Target, a TIGR03067 domain-containing protein from Verrucomicrobiota (possibly a single domain of it): MSASPNGTGPIDGIWELVRAELDGEVAPELLALKTEMELSAGAYVVRFDGVVESRGTFTQDGGPEENTLILRGTEGPNAGQVIPCIYQYVGDRLRVCYGLDGVAPTGFVTPAGADQYLASYRRMTLQE

Starting binder, a 125-residue nanobody: EVQLVESGGGLVEAGGSLRLSCVASGLTDNVFLMAWFRQVPGQEREFVSHIRNRDGRTYYADSVKGRFTISRDNAKNAMYLQMNELKPDDTAVYYCAAFVYRPTPITRLVPKVFWGQGTQVTVSS

In silico complex, binder last:
Amino acid sequence: MSASPNGTGPIDGIWELVRAELDGEVAPELLALKTEMELSAGAYVVRFDGVVESRGTFTQDGGPEENTLILRGTEGPNAGQVIPCIYQYVGDRLRVCYGLDGVAPTGFVTPAGADQYLASYRRMTLQE
Amino acid sequence: EVQLVESGGGLVEAGGSLRLSCVASGLTDNVFLMAWFRQVPGQEREFVSHIRNRDGRTYYADSVKGRFTISRDNAKNAMYLQMNELKPDDTAVYYCAAFVYRPTPITRLVPKVFWGQGTQVTVSS
């Protein structure tokens, strides 16, 4: 699937939430969750304050727009759910816009009523 | 429908204590955590403390650690903030917040946040 080629890091890693947007507004209160998104070898794990809240698999579509990310829940309350996303990865920063209602976002925006969530992450080091 | 009502704010001399309460209605098993935030006019809302619903794990901002204690009574759907050794810098409007999982399973990635109306705490020197 996705791997780390020369000169470009893969999106695999542990990603700390540093900015959240919903309904067209920044939601800094969500940072109190201390959210981590771990992406590793086609598996994802979301933790709030160190506790796993959801997990599953992810794929990165290899179509003409190589910035699509699809999360598929494998256990717990989100088992069998499909969350289409778009993403942007530059260095140690990752933005993911989640289609929370199962509809893929078309941009990195969260219009009121669209049920889209825009999360900006920073890569964590292994000591974290 | 989730509603949060804070109480217990007021005026207190430096070094004194106050106990804030937050009583919630309309909460279900969906609550992930409850938190206290505070805000000084002209500044962004600042995280104070949270308590995680499932296991009672607590977390405190460095500025209040050792002086404030958060607790919860699940039977009463109430959360408390015991504030000891109050300083003038603790003067703010204190807000109760509830972080609730959204109703659909796909939204387990981000909770919805409900806010109370706030209660004023004023610490005189």

The site on the target combined helical residues (E29, L30, A32, L33), strand residues (including F48, E53, I83, Y98 and Y117) and loop residues (including D49, P77 and L100). The nanobody covered it mainly with CDR3, helped by CDR1, CDR2 and the framework. Numbering runs sequentially along each chain and follows no antibody scheme. Every structure and binding effect described here was computed, not measured. Each variant was compared with the baseline, the best design up to that point, and every change was made in the binder.

The first change was T107V, in CDR3, where the threonine lay against the target's L100. Modeling suggested that the binder retained its affinity. The valine made no steady contact, so that touch on L100 seemed to be worth little. The baseline kept T107.

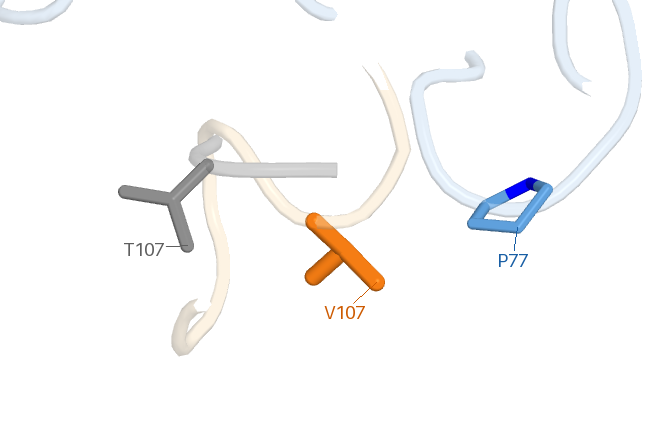
T107V near the target's P77, with the old binder laid onto the new pose, the old side chain in gray, the new one in orange and target residues in blue. Each close-up shows one of several predicted models, with close polar atoms joined by dashes; only those that persist from model to model count as bonds in the text.

Next door, I106P replaced an isoleucine that touched the target's I83, L100 and D101. The complex was predicted to form more readily, and this variant became the baseline. Proline still met I83 and L100, while the backbone of the binder's T107 gained a hydrogen bond to the target's N78. Because its ring restricts the backbone, proline may have held the loop in a shape that suited the site.

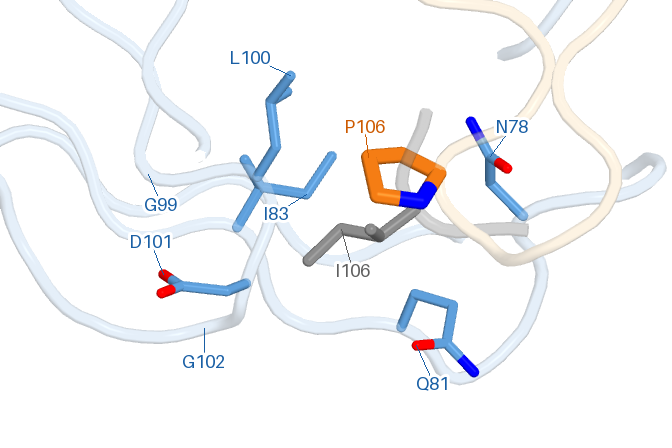
I106P with the target's N78, Q81, I83 and L100.

Y101Q and P105R came together in CDR3. The tyrosine had packed against the target's F48 and hydrogen-bonded to E53, and the proline had rested on Q81. With both changes in place, the modeled binder plausibly bound worse. The glutamine found no steady partner, the arginine moved to the target's L100 and D101, and the binder's P106 lost its packing. Either change could have been responsible, and neither was kept.

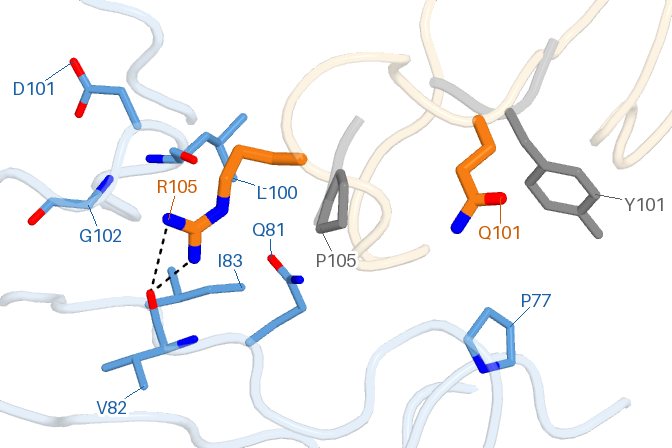
Y101Q and P105R with the target's P77, Q81, L100 and D101.

Another variant paired P106Q with R108Y. In the baseline, the proline sat on the target's I83 and L100, while the CDR3 arginine lay along P77 and formed a salt bridge with E53. Modeling suggested a loss of affinity, and the pair was dropped. The glutamine had no lasting contact, and the tyrosine reached E53 and P77 but had no charge to offer. Lost packing and lost charge were both possible causes.

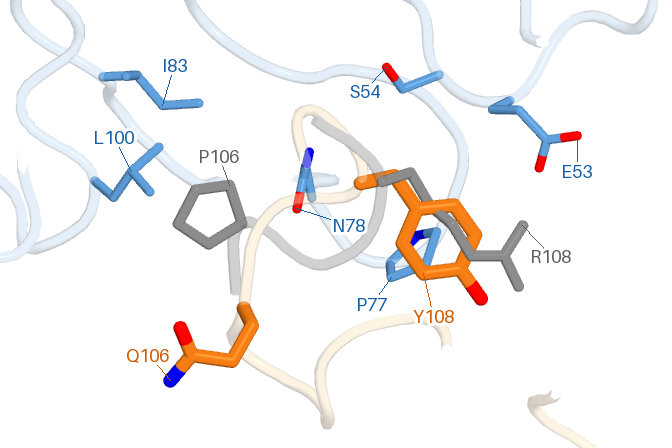
P106Q and R108Y with the target's E53, P77, I83 and L100.

P106L and R108P altered the same proline on I83 and arginine beside E53. The complex was predicted to form less readily, so the baseline stood. Leucine reached only the target's L100, and the new proline touched P77 and N78 but not E53. The binder's R52 traded its salt bridge with the target's D49 for one with E53, suggesting that the disturbance spread to CDR2.

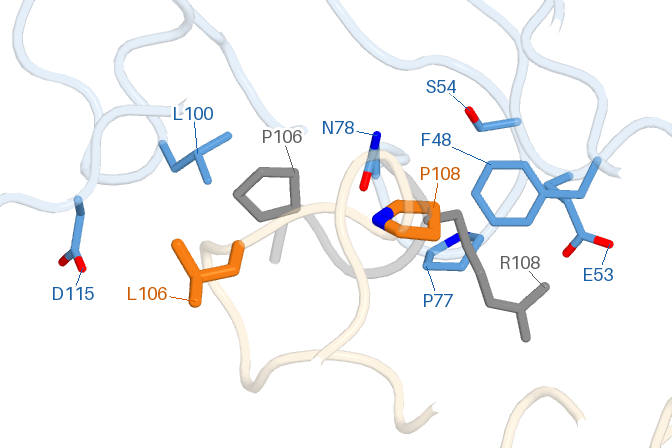
P106L and R108P with the target's E53, P77, N78 and L100.

In CDR2, R54S shortened an arginine that only grazed the target's V51. With serine there, the binder was predicted to bind better, and the change joined I106P in the baseline. The serine made no steady contact, although the backbone of the binder's R108 gained a hydrogen bond to the target's S54. The contacts did not clearly explain the gain.

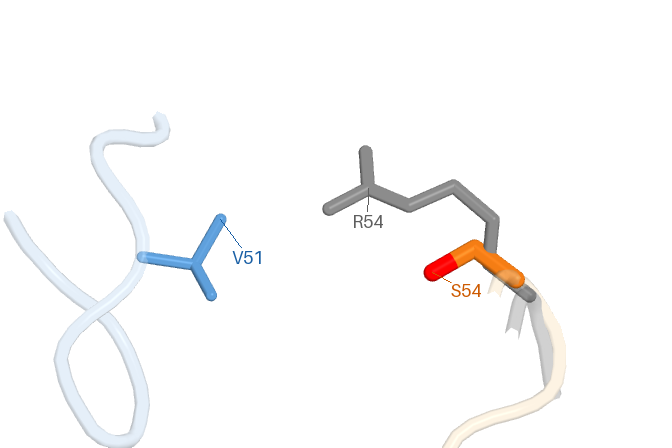
R54S beside the target's V51.

R108K exchanged one positive side chain for another, at a residue that now had the E53 salt bridge, packing on P77 and the backbone bond to S54. Modeling suggested that affinity was about unchanged, and arginine stayed. Lysine kept the backbone bond and lay against the target's E53 without the salt bridge. That particular bridge therefore seemed dispensable, at least with a long, positive side chain still nearby.

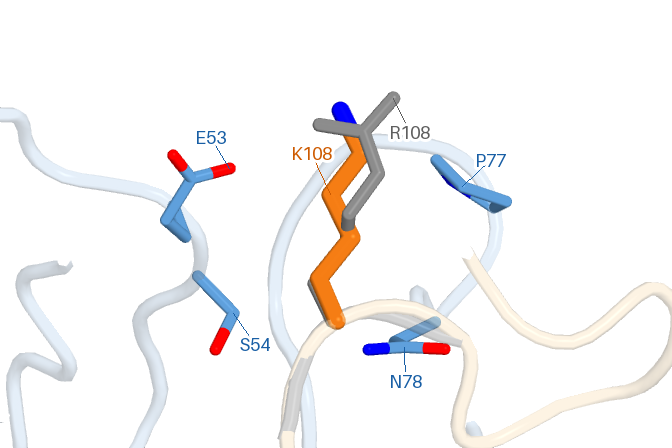
R108K with the target's E53, S54 and P77.

F32R and F99I replaced a CDR1 phenylalanine on the target's L33 and F48 and a CDR3 phenylalanine on E29, L30 and L33. The complex was predicted to form far less readily, and both changes were discarded. The arginine merely brushed E53, and the isoleucine reached only L33. Stripping aromatic cover from this largely hydrophobic patch was the likely cost, though the share of each change was unknown.

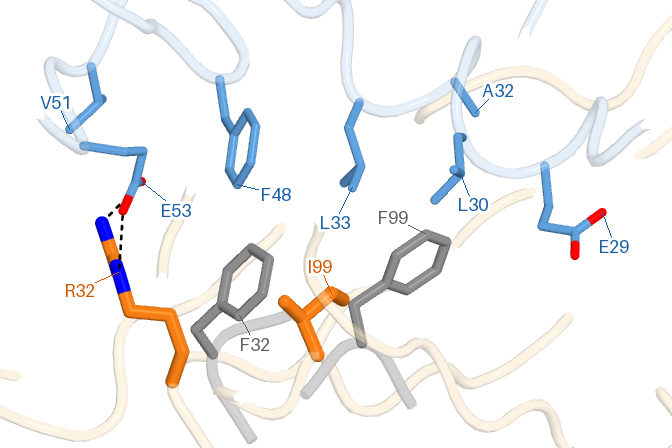
F32R and F99I with the target's E29, L30, L33, F48 and E53.

P106N was tried alone, replacing the proline that packed against the target's Q81, I83 and L100. With asparagine in place, the modeled binder bound far worse, so proline remained. The asparagine still touched I83 and L100 and even hydrogen-bonded to the L100 backbone, but the binder's T107 lost its bonds to the target's N78. A new hydrogen bond apparently could not repay the loss of a rigid, nonpolar ring.

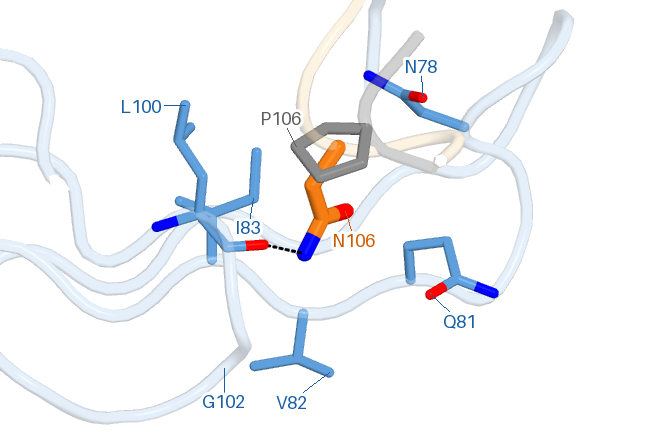
P106N with the target's N78, Q81, I83 and L100.

Y101F and R108Y changed two CDR3 residues that engaged the target's E53, the tyrosine by a hydrogen bond and the arginine by a salt bridge. Modeling suggested a large loss of affinity, and neither was retained. The phenylalanine, lacking a hydroxyl, lay on the target's F48, while the new tyrosine only packed against E53 and P77. Depriving the glutamate of both polar partners at once may have been especially costly.

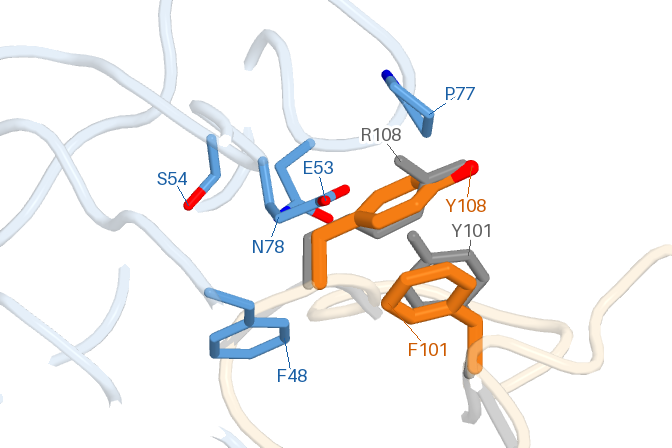
Y101F and R108Y with the target's F48, E53 and P77.

L33V and L109I altered two leucines. The one in CDR1 scarcely reached the target's own L33, and the one in CDR3 packed against Y98 and Y117. The complex was predicted to form more readily, and both changes entered the baseline. The valine now packed on the target's L33, and the isoleucine added I83 while keeping both tyrosines. Side chains branched close to the backbone may have fitted these surfaces more snugly, but neither change was tested alone.

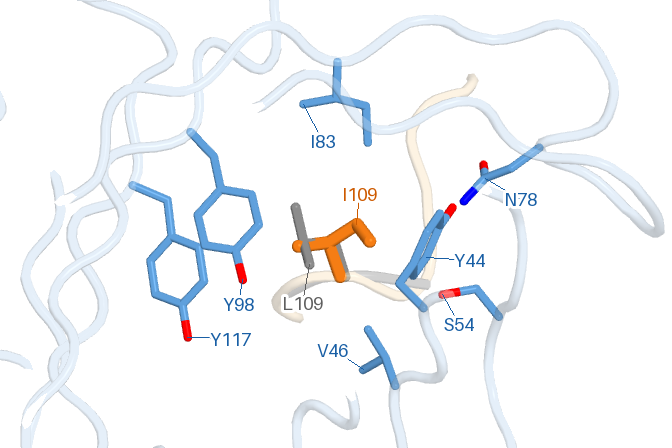
L109I with the target's V46, I83, Y98 and Y117.

R108I put a hydrophobic residue where arginine had paired with the target's E53 and lain on P77. In the model, the binder plausibly bound worse, and the baseline was unchanged. Isoleucine packed broadly, against F48, E53, S54 and P77, but the salt bridge and the backbone bond to S54 were gone. Since lysine had been tolerated, this acidic spot probably valued a positive neighbor over extra packing.

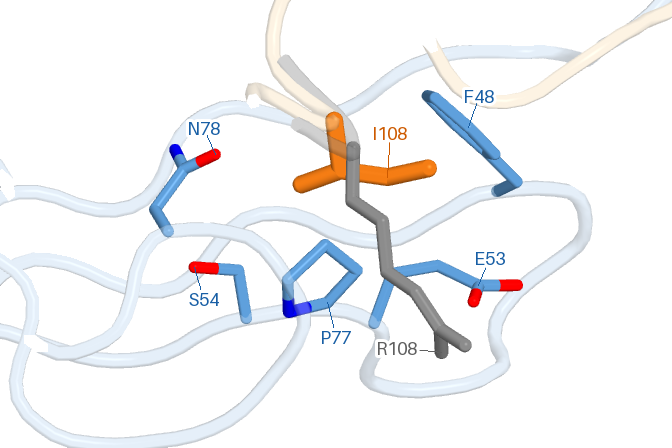
R108I with the target's F48, E53, S54 and P77.

P105L replaced the CDR3 proline resting on the target's Q81. Modeling suggested that the binder lost affinity, so the proline was kept. Leucine touched the target's D101 instead, and the binder's T107 came away from P77. Like its neighbor at 106, this proline may have helped to set the loop's shape.

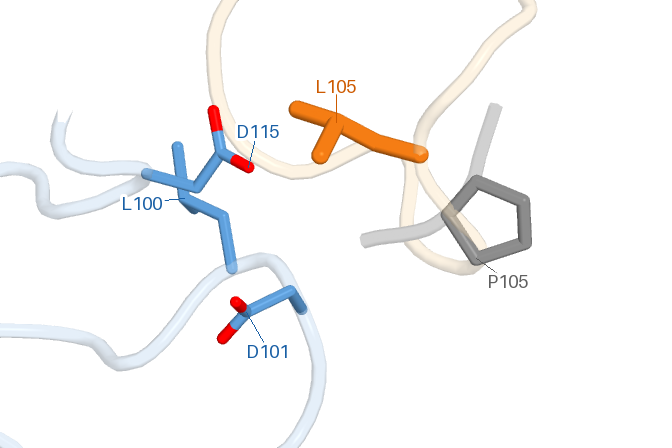
P105L near the target's L100, D101 and D115, with the old binder laid onto the new pose.

F32T and F99Y returned to the phenylalanines covering the target's L33 and F48 and its E29 and L30. The complex was predicted to form far less readily, and the pair was set aside. The tyrosine preserved the old packing and added a hydrogen bond to the E29 backbone, while the threonine gave up L33 and F48 for a hydrogen bond to E53. That cast suspicion on losing the ring at 32, although the tyrosine's hydroxyl could also have been unwelcome.

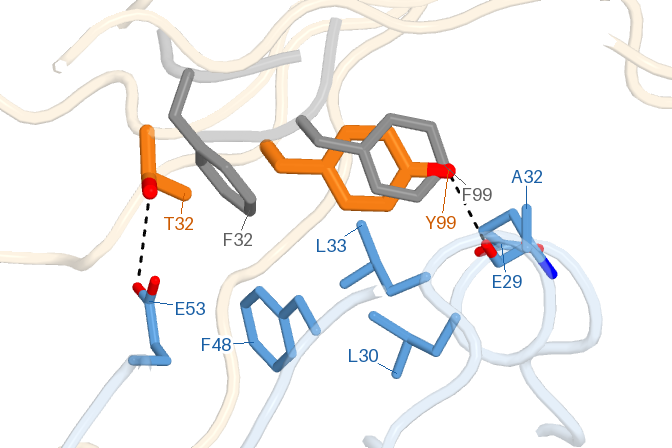
F32T and F99Y with the target's E29, L30, L33, F48 and E53.

R52Y and R108Y replaced the CDR2 arginine that formed salt bridges with the target's D49 and E53 and the CDR3 arginine that also paired with E53. With both tyrosines in place, binding was predicted to be weaker, and the arginines stayed. The binder's Y52 hydrogen-bonded to D49 and touched F48, while Y108 lay on S54 and P77. Neutral rings were probably a poorer match for these acidic residues, though the two changes could not be separated.

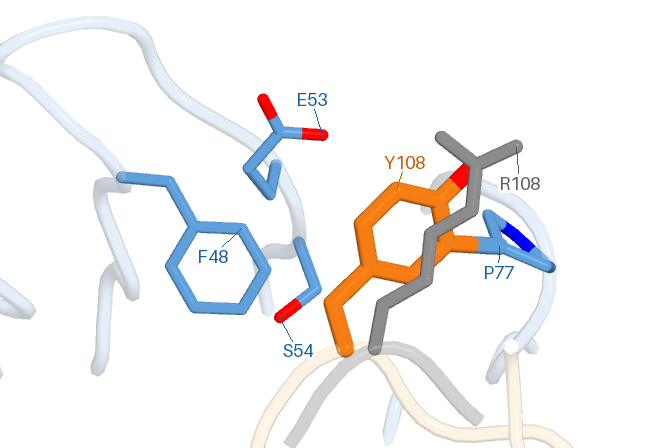
R108Y with the target's F48, E53, S54 and P77.

F99L changed only the phenylalanine spanning the target's E29, L30 and L33. Modeling suggested a large drop in affinity, and the baseline held. Leucine reached just L33, as isoleucine had earlier, and the binder's V33 and F47 also lost their packing on the helical residues. Hydrophobicity alone seemed insufficient here, where the breadth of the ring probably mattered.

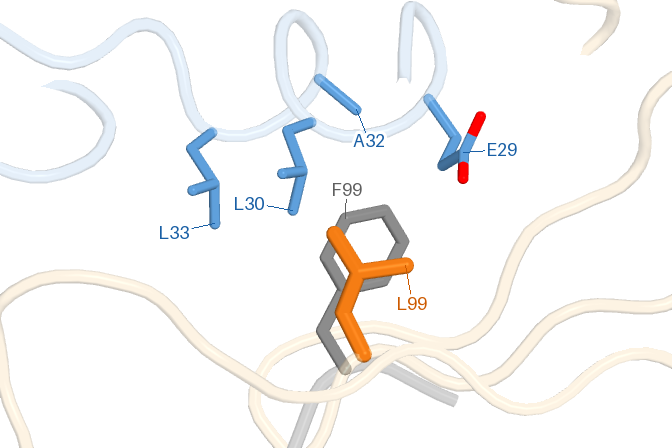
F99L with the target's E29, L30, A32 and L33.

R102L and P111I both lay in CDR3. The arginine had packed on the target's L100 and formed a salt bridge with D115, and the proline had nestled among L30, L33 and F48. The complex was predicted to form far less readily, so neither change went forward. The leucine had no steady contact, and the isoleucine no longer reached L33. The missing charge pair, an altered loop shape or both could have been the cause.

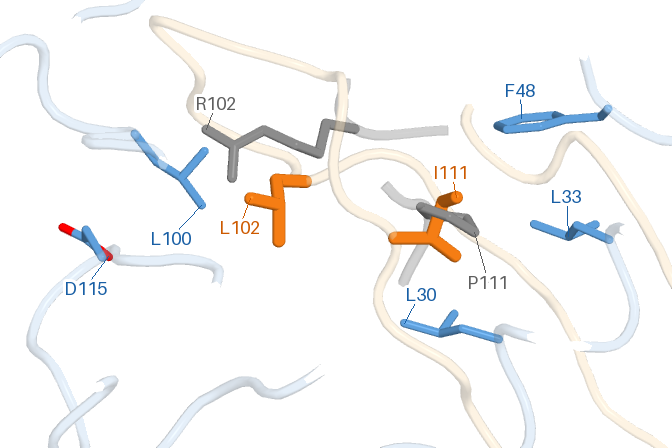
R102L and P111I with the target's L30, L33, F48, L100 and D115.

Y59H and R108G replaced a CDR2 tyrosine lying against the target's D49 and the arginine serving E53 and P77. With these in place, the modeled binder plausibly bound worse, and the baseline was kept. Histidine still touched D49 and added the target's K34, whereas glycine retained only the backbone bond to S54. Losing the side chain at 108 was the more obvious suspect, but the histidine was not tested alone.

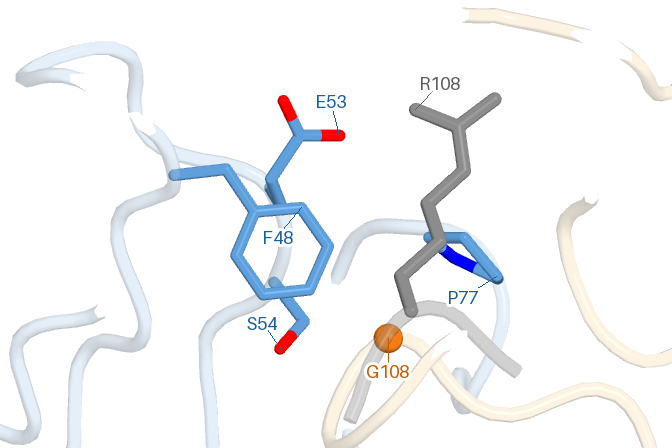
R108G with the target's F48, E53, S54 and P77.

The best design overall carried L33V, R54S, I106P and L109I. It was predicted to bind far better than the starting nanobody, and its modeled interface was a confident one.

Its sequence was: EVQLVESGGGLVEAGGSLRLSCVASGLTDNVFVMAWFRQVPGQEREFVSHIRNSDGRTYYADSVKGRFTISRDNAKNAMYLQMNELKPDDTAVYYCAAFVYRPTPPTRIVPKVFWGQGTQVTVSS

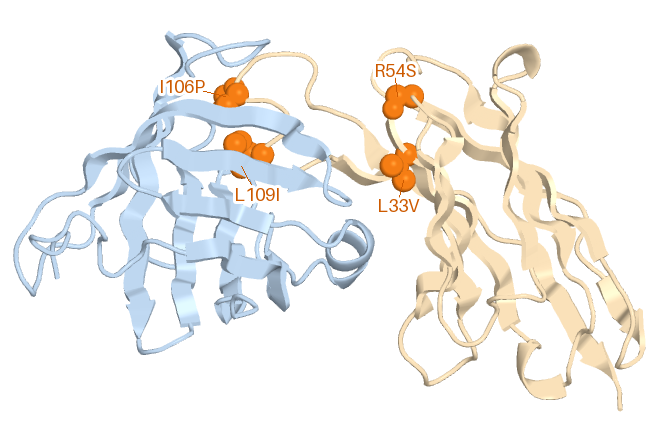
The whole final complex, with the target in pale blue, the binder in pale orange and the side chains that differ from the start as orange spheres.

Taken together, the predictions favored close nonpolar cover of two patches on the target. Over L30, L33 and F48, the binder did best with F32, V33, F99 and P111, and the evidence was most direct for the ring at 99. Over I83, Y98, L100 and Y117, it did best with P106 and I109, with P105 alongside probably helping to shape the loop. The target's acidic D49, E53 and D115 were best met by the binder's R52, Y101, R102 and a long, positive residue at 108, either arginine or lysine, although the first three were only changed in pairs. Position 107 tolerated valine, and a small serine was preferred to arginine at 54. The predictions argued against shrinking the phenylalanines, replacing the CDR3 prolines, leaving the acidic residues without polar partners, or trading good nonpolar packing for an extra hydrogen bond.